Nanobody swaps against a Pedobacter DUF4369 domain-containing protein

The nanobody covers a mostly helical surface of this DUF4369 domain-containing protein from Pedobacter, where hydrophobic side chains lie among polar and charged ones. All structures and outcomes here come from computation, and none from experiment.

Target, possibly one domain of the protein: MLKSFRIILPILFLSQIVMAQSEYVVLNTGDTIYCNFQKGKKGMLMFNPIAGGTMKPIIADSINAYFQRKDKCVFIAKKLPGEDKKKFLAVLEQGKVDLYQFSQSYRTGGFSISGMPGSNYGAGSVSSFDLYAKKINTDSLLAIKTNTILSKTSAKQRREAFNSLIGDDKELLDFFLAKDEFSVDVIRNTIMLYNKRNPIKQ

Starting nanobody: QVQLVESGGGLVQPGGRLRLSCAASGFIDDIYEYQWYRQSPGTERELVAAIFPGLGFADYGDSVKGRFTISRDNAKTTVYLEMNSLKPEDTATYYCSAEDPDGDYWGRGTQVTVSS

Backbone model:
């Protein structure tokens, strides 16, 4: 088991047996509750604890994280920069640098990024998505990429933020800068490579 | 399913060179890393070189940096290990491996012997 204090333990088993993966929520206390999911009124996602108890809504201010088997990724509750309320972000990469995606209309398994474990690549409409990243031992969630031109951050600011995340790996940063490409695939692959080259000790 | 087949091993004198090939077939679109490992009898497997197809970034073990080059033929999905300035301590069975989200795949290995 990794010595991460993050609430990501079940992700460690994603690569081998998808059908054996249990669905769960993680409470703000850090406790994991194994559960079933269903849609409630107006499409609100609900969970029902397997051990018994009352069915409850999946609300970002009340639930720290959840995993639904059909999504094939964990969603974690985070505040976006400059916002008061938490939103659920899909966890794309974890390590010294975490990579998250926020979508208003995300596709189930629709992250067409190589390396997404066991996901369904079915097509659906995505009206917007944004990439955010965070380095271990920092509080700052950084905007890295957006598909909207009305973003509060410039493309230069987002590129500089990304460079700062991997800047302690000079060889990788120099390679990335020479590549002169900042697509979603390049961003994700670079973070994955950074985390492999710079693992969390212990 | 991914299959990996190594070739190009053999006997070579110190200071010589060899080029190993690893032919990959099957469902290779999701592979994010190819590696060369080596193992001598009685030792643990040692990472020699890695290439990351999504970026084309290559990484090397300290003992081979500057002497070995990993590369990839995008058209045929073949991974190469160009080995120069070979030393007796490079004698080992060399294995190609690949990693995707579901796990690792391994070839059967090819023998490299560096001897006078």
């Amino acid at each position: 088991m990794l010595k991460s204090f993050r609430i990501i333990l079940p992700i460690l088993f994603l690569s081998q047996i998808v059908m054996a993966q249990s669905e769960y929520v993680v409470l703000n206390t850090g406790d994991t509750i194994y559960c079933n999911f269903q849609k409630g009124k107006k499409g609100m996602l609900m969970f029902n604890p397997i051990a018994g108890g009352t069915m409850k809504p999946i609300i970002a201010d009340s639930i720290n994280a959840y995993f639904q088997r059909k999504d094939k990724c964990v969603f974690i509750a985070k505040k976006l920069p400059g916002e008061d309320k938490k939103k659920f972000l899909a966890v794309l990469e974890q390590g010294k640098v975490d990579l998250y995606q926020f979508s208003q209309s995300y596709r189930t398994g629709g992250f067409s990024i190589s390396g997404m474990p066991g996901s369904n690549y079915g097509a659906g409409s995505v009206s917007s998505f944004d990439l955010y990243a965070k380095k271990i031992n920092t509080d700052s969630l950084l905007a890295i990429k957006t598909n909207t031109i009305l973003s509060k951050t410039s493309a230069k600011q987002r590129r500089e933020a990304f460079n700062s995340l991997i800047g302690d790996d000079k060889e990788l940063l120099d390679f990335f800068l020479a590549k002169d490409e900042f697509s979603v695939d390049v961003i994700r692959n670079t973070i994955m490579l950074y985390n492999k080259r710079n693992p969390i000790k212990q | 399913q991914v299959q990996l087949v190594e070739s190009g091993g053999g006997l070579v004198q110190p200071g010589g060179r060899l080029r190993l090939s690893c032919a990959a077939s099957g469902f290779i679109d999701d592979i994010y890393e190819y590696q060369w490992y080596r193992q001598s009898p009685g030792t643990e497997r040692e990472l020699v070189a890695a290439i990351f197809p999504g970026l084309g970034f290559a990484d090397y073990g300290d003992s081979v940096k500057g002497r070995f080059t990993i590369s990839r033929d995008n058209a045929k999905t073949t991974v190469y290990l160009e080995m120069n300035s070979l030393k007796p301590e490079d004698t080992a069975t060399y294995y190609c491996s690949a990693e995707d989200p579901d796990g690792d795949y391994w070839g059967r290995g090819t023998q490299v012997t560096v001897s006078s």

Numbering is sequential along each chain, with no antibody scheme. The binder initially touches the target through Tyr32 and Glu33 in CDR1, Phe52, Leu55, Phe57 and Asp59 in CDR2, and Glu99 in CDR3. Each trial alters the running best, which begins as this sequence.

Trial 1. p.Asp30Leu + p.Leu55Thr. Asp30 in CDR1 grazes target Ser114. Leu55 packs against target Phe175, Val186, Asn189, Thr190 and Leu193, and its backbone hydrogen-bonds to target Lys179. Computed binding goes down, and no reliable pose emerges. Threonine is probably too short and polar for this patch, though the other swap may contribute.

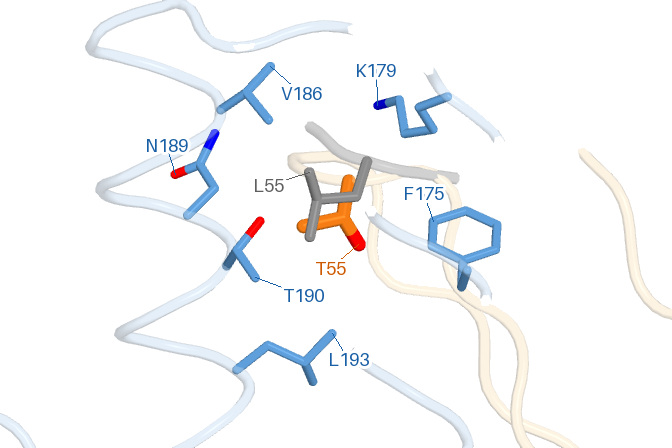
The p.Leu55Thr swap (old side chain gray, new orange) is shown with target residues in blue, including Phe175, Val186 and Leu193. These views use one predicted model apiece and draw its polar contacts as dashes; only those that persist from model to model count as bonds in the text.

Trial 2. p.Pro101Arg + p.Asp102Arg. Neither original CDR3 residue has a lasting target contact. Computed binding holds level, so the starting design stays. Arg101 forms a salt bridge with target Glu93 but also approaches target Arg188, and the attraction and repulsion may cancel. Arg102 finds no stable partner.

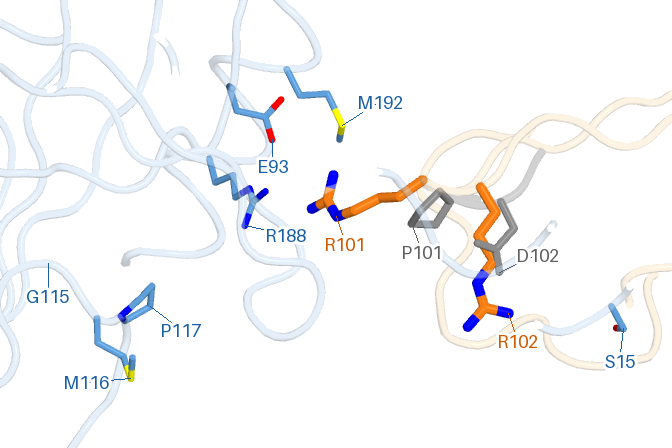
The p.Pro101Arg + p.Asp102Arg swaps are shown with target residues including Glu93, Arg188 and Met192.

Trial 3. p.Leu55Asn. This time the leucine lying against target Phe175, Val186 and Leu193 changes alone. The variant is predicted to bind much more weakly and cannot be placed with confidence. Asparagine is close to leucine in size, which suggests that this spot needs hydrophobic character.

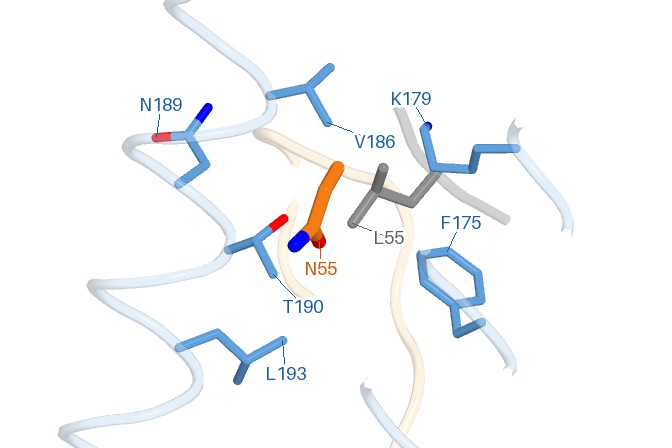
The p.Leu55Asn swap is shown with target Phe175, Val186, Thr190 and Leu193.

Trial 4. p.Gly54Ser + p.Gly56Ser. These glycines flank binder Leu55 and brush target Asn189 and Phe175, respectively. The modelled interface deteriorates sharply, leaving no dependable pose. Such light contacts do not explain the loss. Glycine permits backbone angles that serine disfavors, so one of the two may help shape the loop.

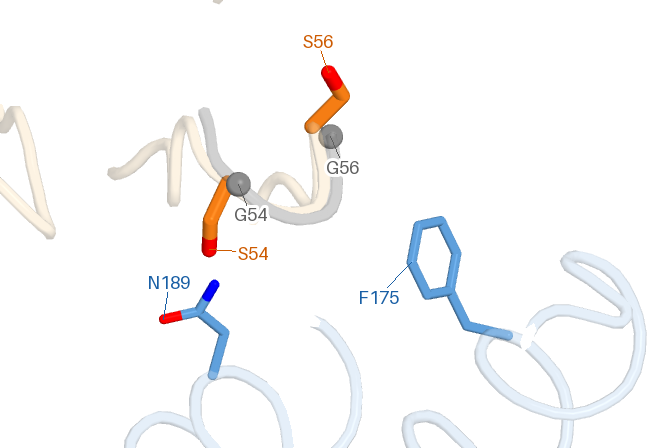
The p.Gly54Ser + p.Gly56Ser swaps are shown with target Phe175 and Asn189.

Trial 5. p.Asp102Asn. The CDR3 aspartate has no consistent partner on the target. Computed binding is essentially unchanged, and the swap is dropped. Asn102 only skims target Ser15 and Gln16, so the negative charge here seems to matter little.

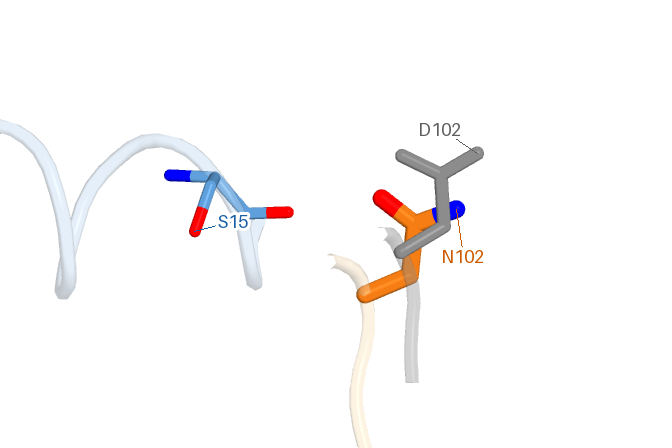
The p.Asp102Asn swap is shown with target Ser15.

Trial 6. p.Gly54Glu + p.Pro101Arg. Gly54 lightly touches target Asn189, while Pro101 makes no regular contact. The modelled interface is about as good as before, and the running best stays. Glu54 rests against target Asn189, and Arg101 again sits by target Glu93 and Arg188. Position 54 apparently accepts a side chain, which makes Gly56 the likelier sensitive glycine in trial 4.

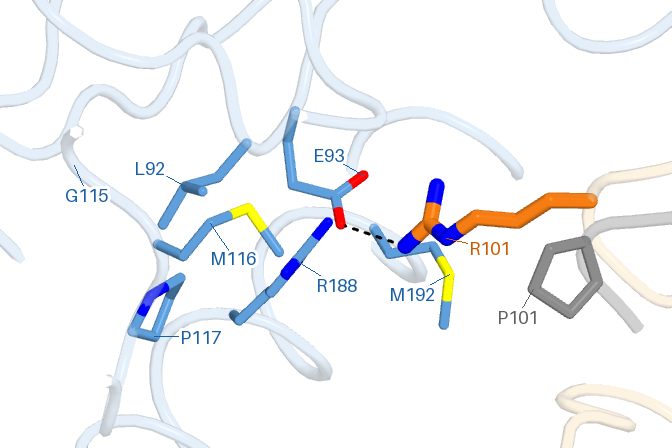
The p.Pro101Arg swap is shown with target Leu92, Glu93 and Arg188.

Trial 7. p.Phe52His. This CDR2 phenylalanine leans on target Leu193. Computed binding goes up, and the variant becomes the running best. The pose shifts: His52 packs against target Asn189, while binder Leu55 lets go of target Thr190 and Leu193. A smaller, polar ring may suit the asparagine's amide, although the shift makes the cause hard to isolate.

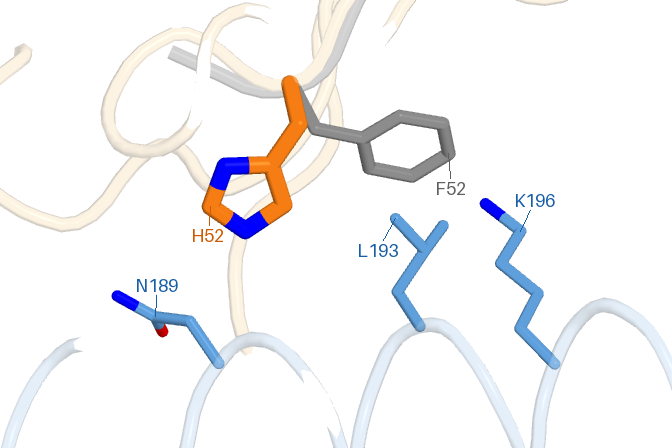
The p.Phe52His swap is shown with target Asn189, Leu193 and Lys196.

Trial 8. p.Glu99Trp + p.Asp102Tyr. Glu99 forms a salt bridge with target Lys196, and Asp102 has no fixed partner. Computed binding goes down steeply, with no trustworthy pose. Position 102 has tolerated other residues, so the lost charge pair or the bulk of Trp99 is the likelier cause.

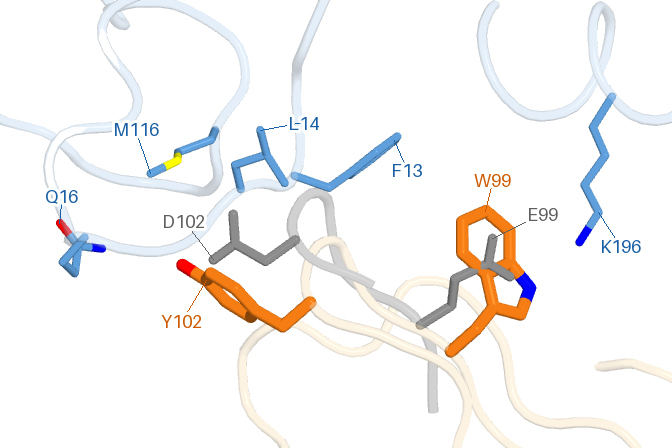
The p.Glu99Trp + p.Asp102Tyr swaps are shown with target residues including Leu14, Met116 and Lys196.

Trial 9. p.Ile31Asp. Ile31 in CDR1 makes no sustained contact with the target. The design is predicted to bind more weakly. Asp31 makes none either, yet the pose moves. Binder His52 trades target Asn189 for Leu193, while binder Leu55 gains target Phe175 and Thr190 but loses its backbone hydrogen bond to Lys179. The effect looks indirect, perhaps acting through loop shape.

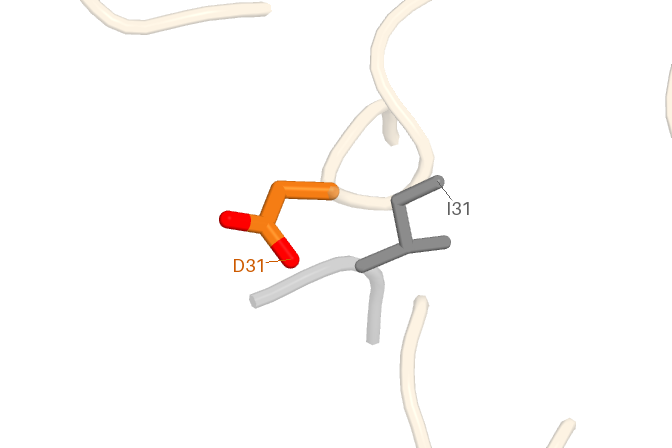
The p.Ile31Asp swap is shown, with no target residue near enough to draw.

Trial 10. p.Glu33Lys. This CDR1 glutamate forms the other salt bridge to target Lys196. The modelled interface deteriorates badly, and the binder has no convincing placement. Reversing the charge would set lysine against lysine, so repulsion is a plausible cause.

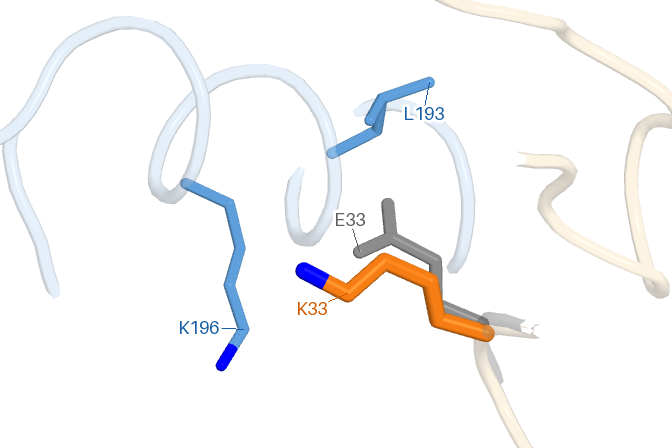
The p.Glu33Lys swap is shown with target Leu193 and Lys196.

Trial 11. p.Asp59Gly + p.Glu99Asp. Asp59 pairs with target Arg197 while lying near the like-charged target Glu171, and Glu99 pairs with target Lys196. A large drop in computed binding follows, without a credible pose. Glycine removes one salt bridge and the shorter aspartate may struggle to make the other, so either could be responsible.

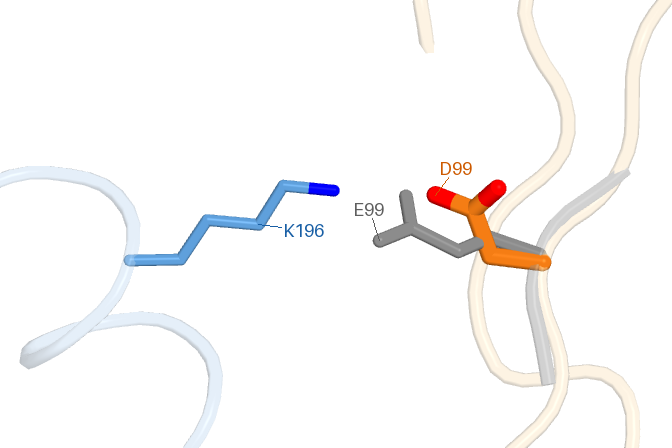
The p.Glu99Asp swap is shown with target Lys196, the variant laid onto the earlier design's pose.

Trial 12. p.Gly54Phe + p.Asp102Leu. In the current pose, neither original residue holds a target contact. The modelled interface improves, and both swaps join p.Phe52His in the running best. Phe54 lies against target Asp185, Val186 and Asn189, and Leu102 against target Leu14 and Ile17. Binder His52 now hydrogen-bonds to target Asn189, and both His52 and Leu55 reach target Leu193. More buried surface probably helps, but this trial cannot divide the credit.

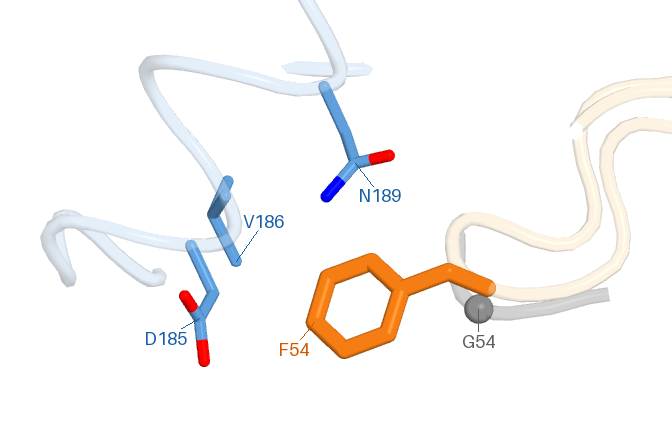
The p.Gly54Phe swap is shown with target Asp185, Val186 and Asn189.

Trial 13. p.Phe54Ala. The ring being replaced covers target Asp185, Val186 and Asn189. Computed binding goes down, so Phe54 stays. Ala54 only just reaches target Asn189, and binder His52 loses its hydrogen bond. This isolates a contribution from the ring, which seems both to cover the helix and to steady the histidine.

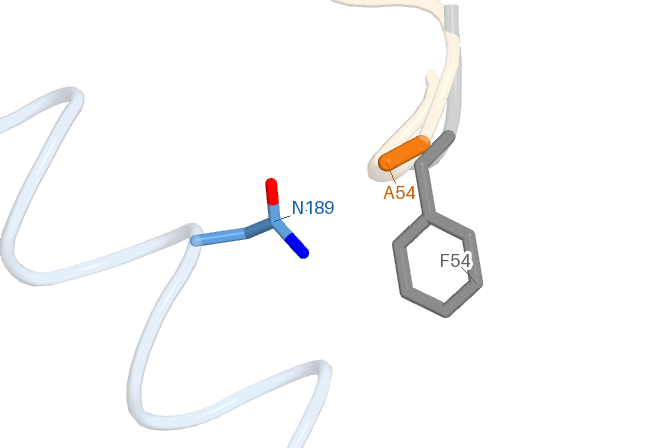
The p.Phe54Ala swap is shown with target Asn189, the old binder laid onto the new pose.

Trial 14. p.Phe54Met + p.Asp59Gly. Phe54 sits on target Asp185, Val186 and Asn189, and Asp59 bridges to target Arg197. The variant is predicted to bind far more weakly, and its pose is unresolved. Even alanine at 54 kept a pose, so suspicion falls on p.Asp59Gly, which trial 11 shares, although it is never tested alone.

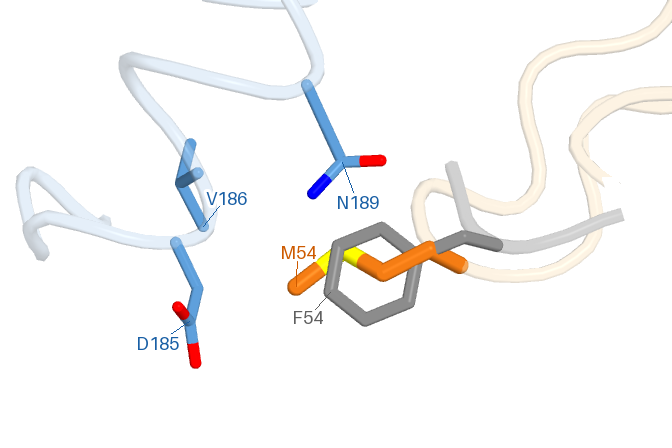
The p.Phe54Met swap is shown with target Asp185, Val186 and Asn189.

Trial 15. p.Glu33Trp. Glu33 both packs against target Lys196 and forms a salt bridge with it. Computed binding hardly moves, and the running best keeps its glutamate. In a shifted pose, Trp33 lies against target Leu193 and Lys196. Packing may compensate for the salt bridge, suggesting that trial 10 reflects the added positive charge more than the lost negative one.

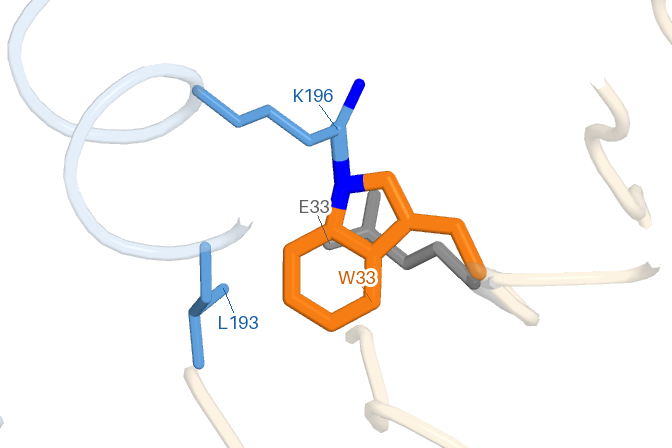
The p.Glu33Trp swap is shown with target Leu193 and Lys196, the old binder laid onto the new pose.

Trial 16. p.Pro101Lys + p.Asp104Gln. Neither original CDR3 residue engages the target consistently. This variant is predicted to bind more tightly and becomes the running best. Lys101 forms a salt bridge with target Glu93 near Arg188, while Gln104 has no steady partner. Arg101 made the same contacts without a gain in earlier designs, so the contacts alone do not explain this result, and either swap may matter.

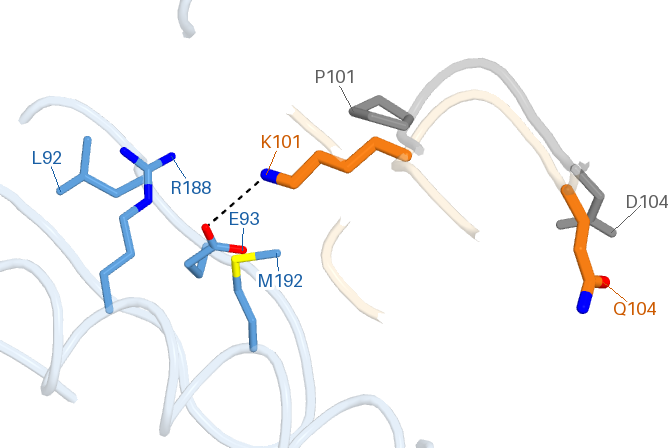
The p.Pro101Lys + p.Asp104Gln swaps are shown with target Leu92, Glu93, Arg188 and Met192.

The overall best carries p.Phe52His + p.Gly54Phe + p.Pro101Lys + p.Asp102Leu + p.Asp104Gln. It is predicted to bind much more tightly than the start, with moderate confidence in the modelled interface.

Final nanobody: QVQLVESGGGLVQPGGRLRLSCAASGFIDDIYEYQWYRQSPGTERELVAAIHPFLGFADYGDSVKGRFTISRDNAKTTVYLEMNSLKPEDTATYYCSAEDKLGQYWGRGTQVTVSS

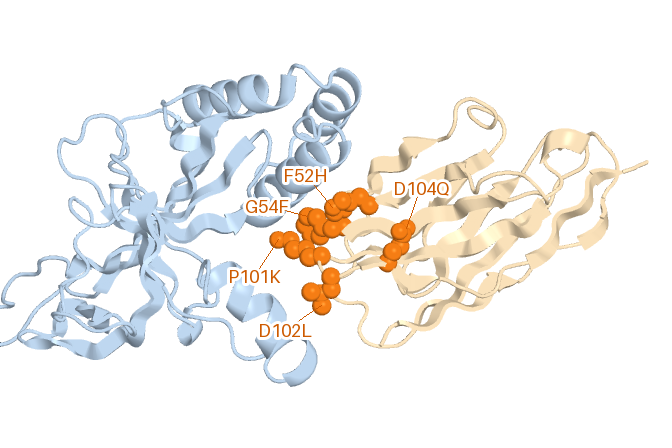
The final complex is shown with the target pale blue, the binder pale orange and side chains that differ from the start as orange spheres.

The predictions favor a binder whose CDR2 covers the helical surface. That means hydrophobic Leu55 against target Val186 and Leu193, an aromatic ring at 54 over target Asp185, Val186 and Asn189, and His52 hydrogen-bonding to that asparagine. Binder Phe57, on target Leu172, Phe175 and Leu193, and binder Tyr32, on target Met192, add packing but are never varied.

Around this core, the predictions favor keeping binder Asp59 opposite target Arg197 and binder Glu99 opposite target Lys196, although the evidence comes from paired swaps. Position 33 accepts glutamate or tryptophan, and in the final model Glu33 simply packs against that lysine. Binder Lys101 reaches target Glu93, but its own benefit is unproven, as is that of Leu102 and Gln104, which lack steady contacts in the final model. The predictions argue against small polar residues at 55, lysine at 33, aspartate at 31, alanine in place of Phe54, and replacing both glycines around Leu55 with serine.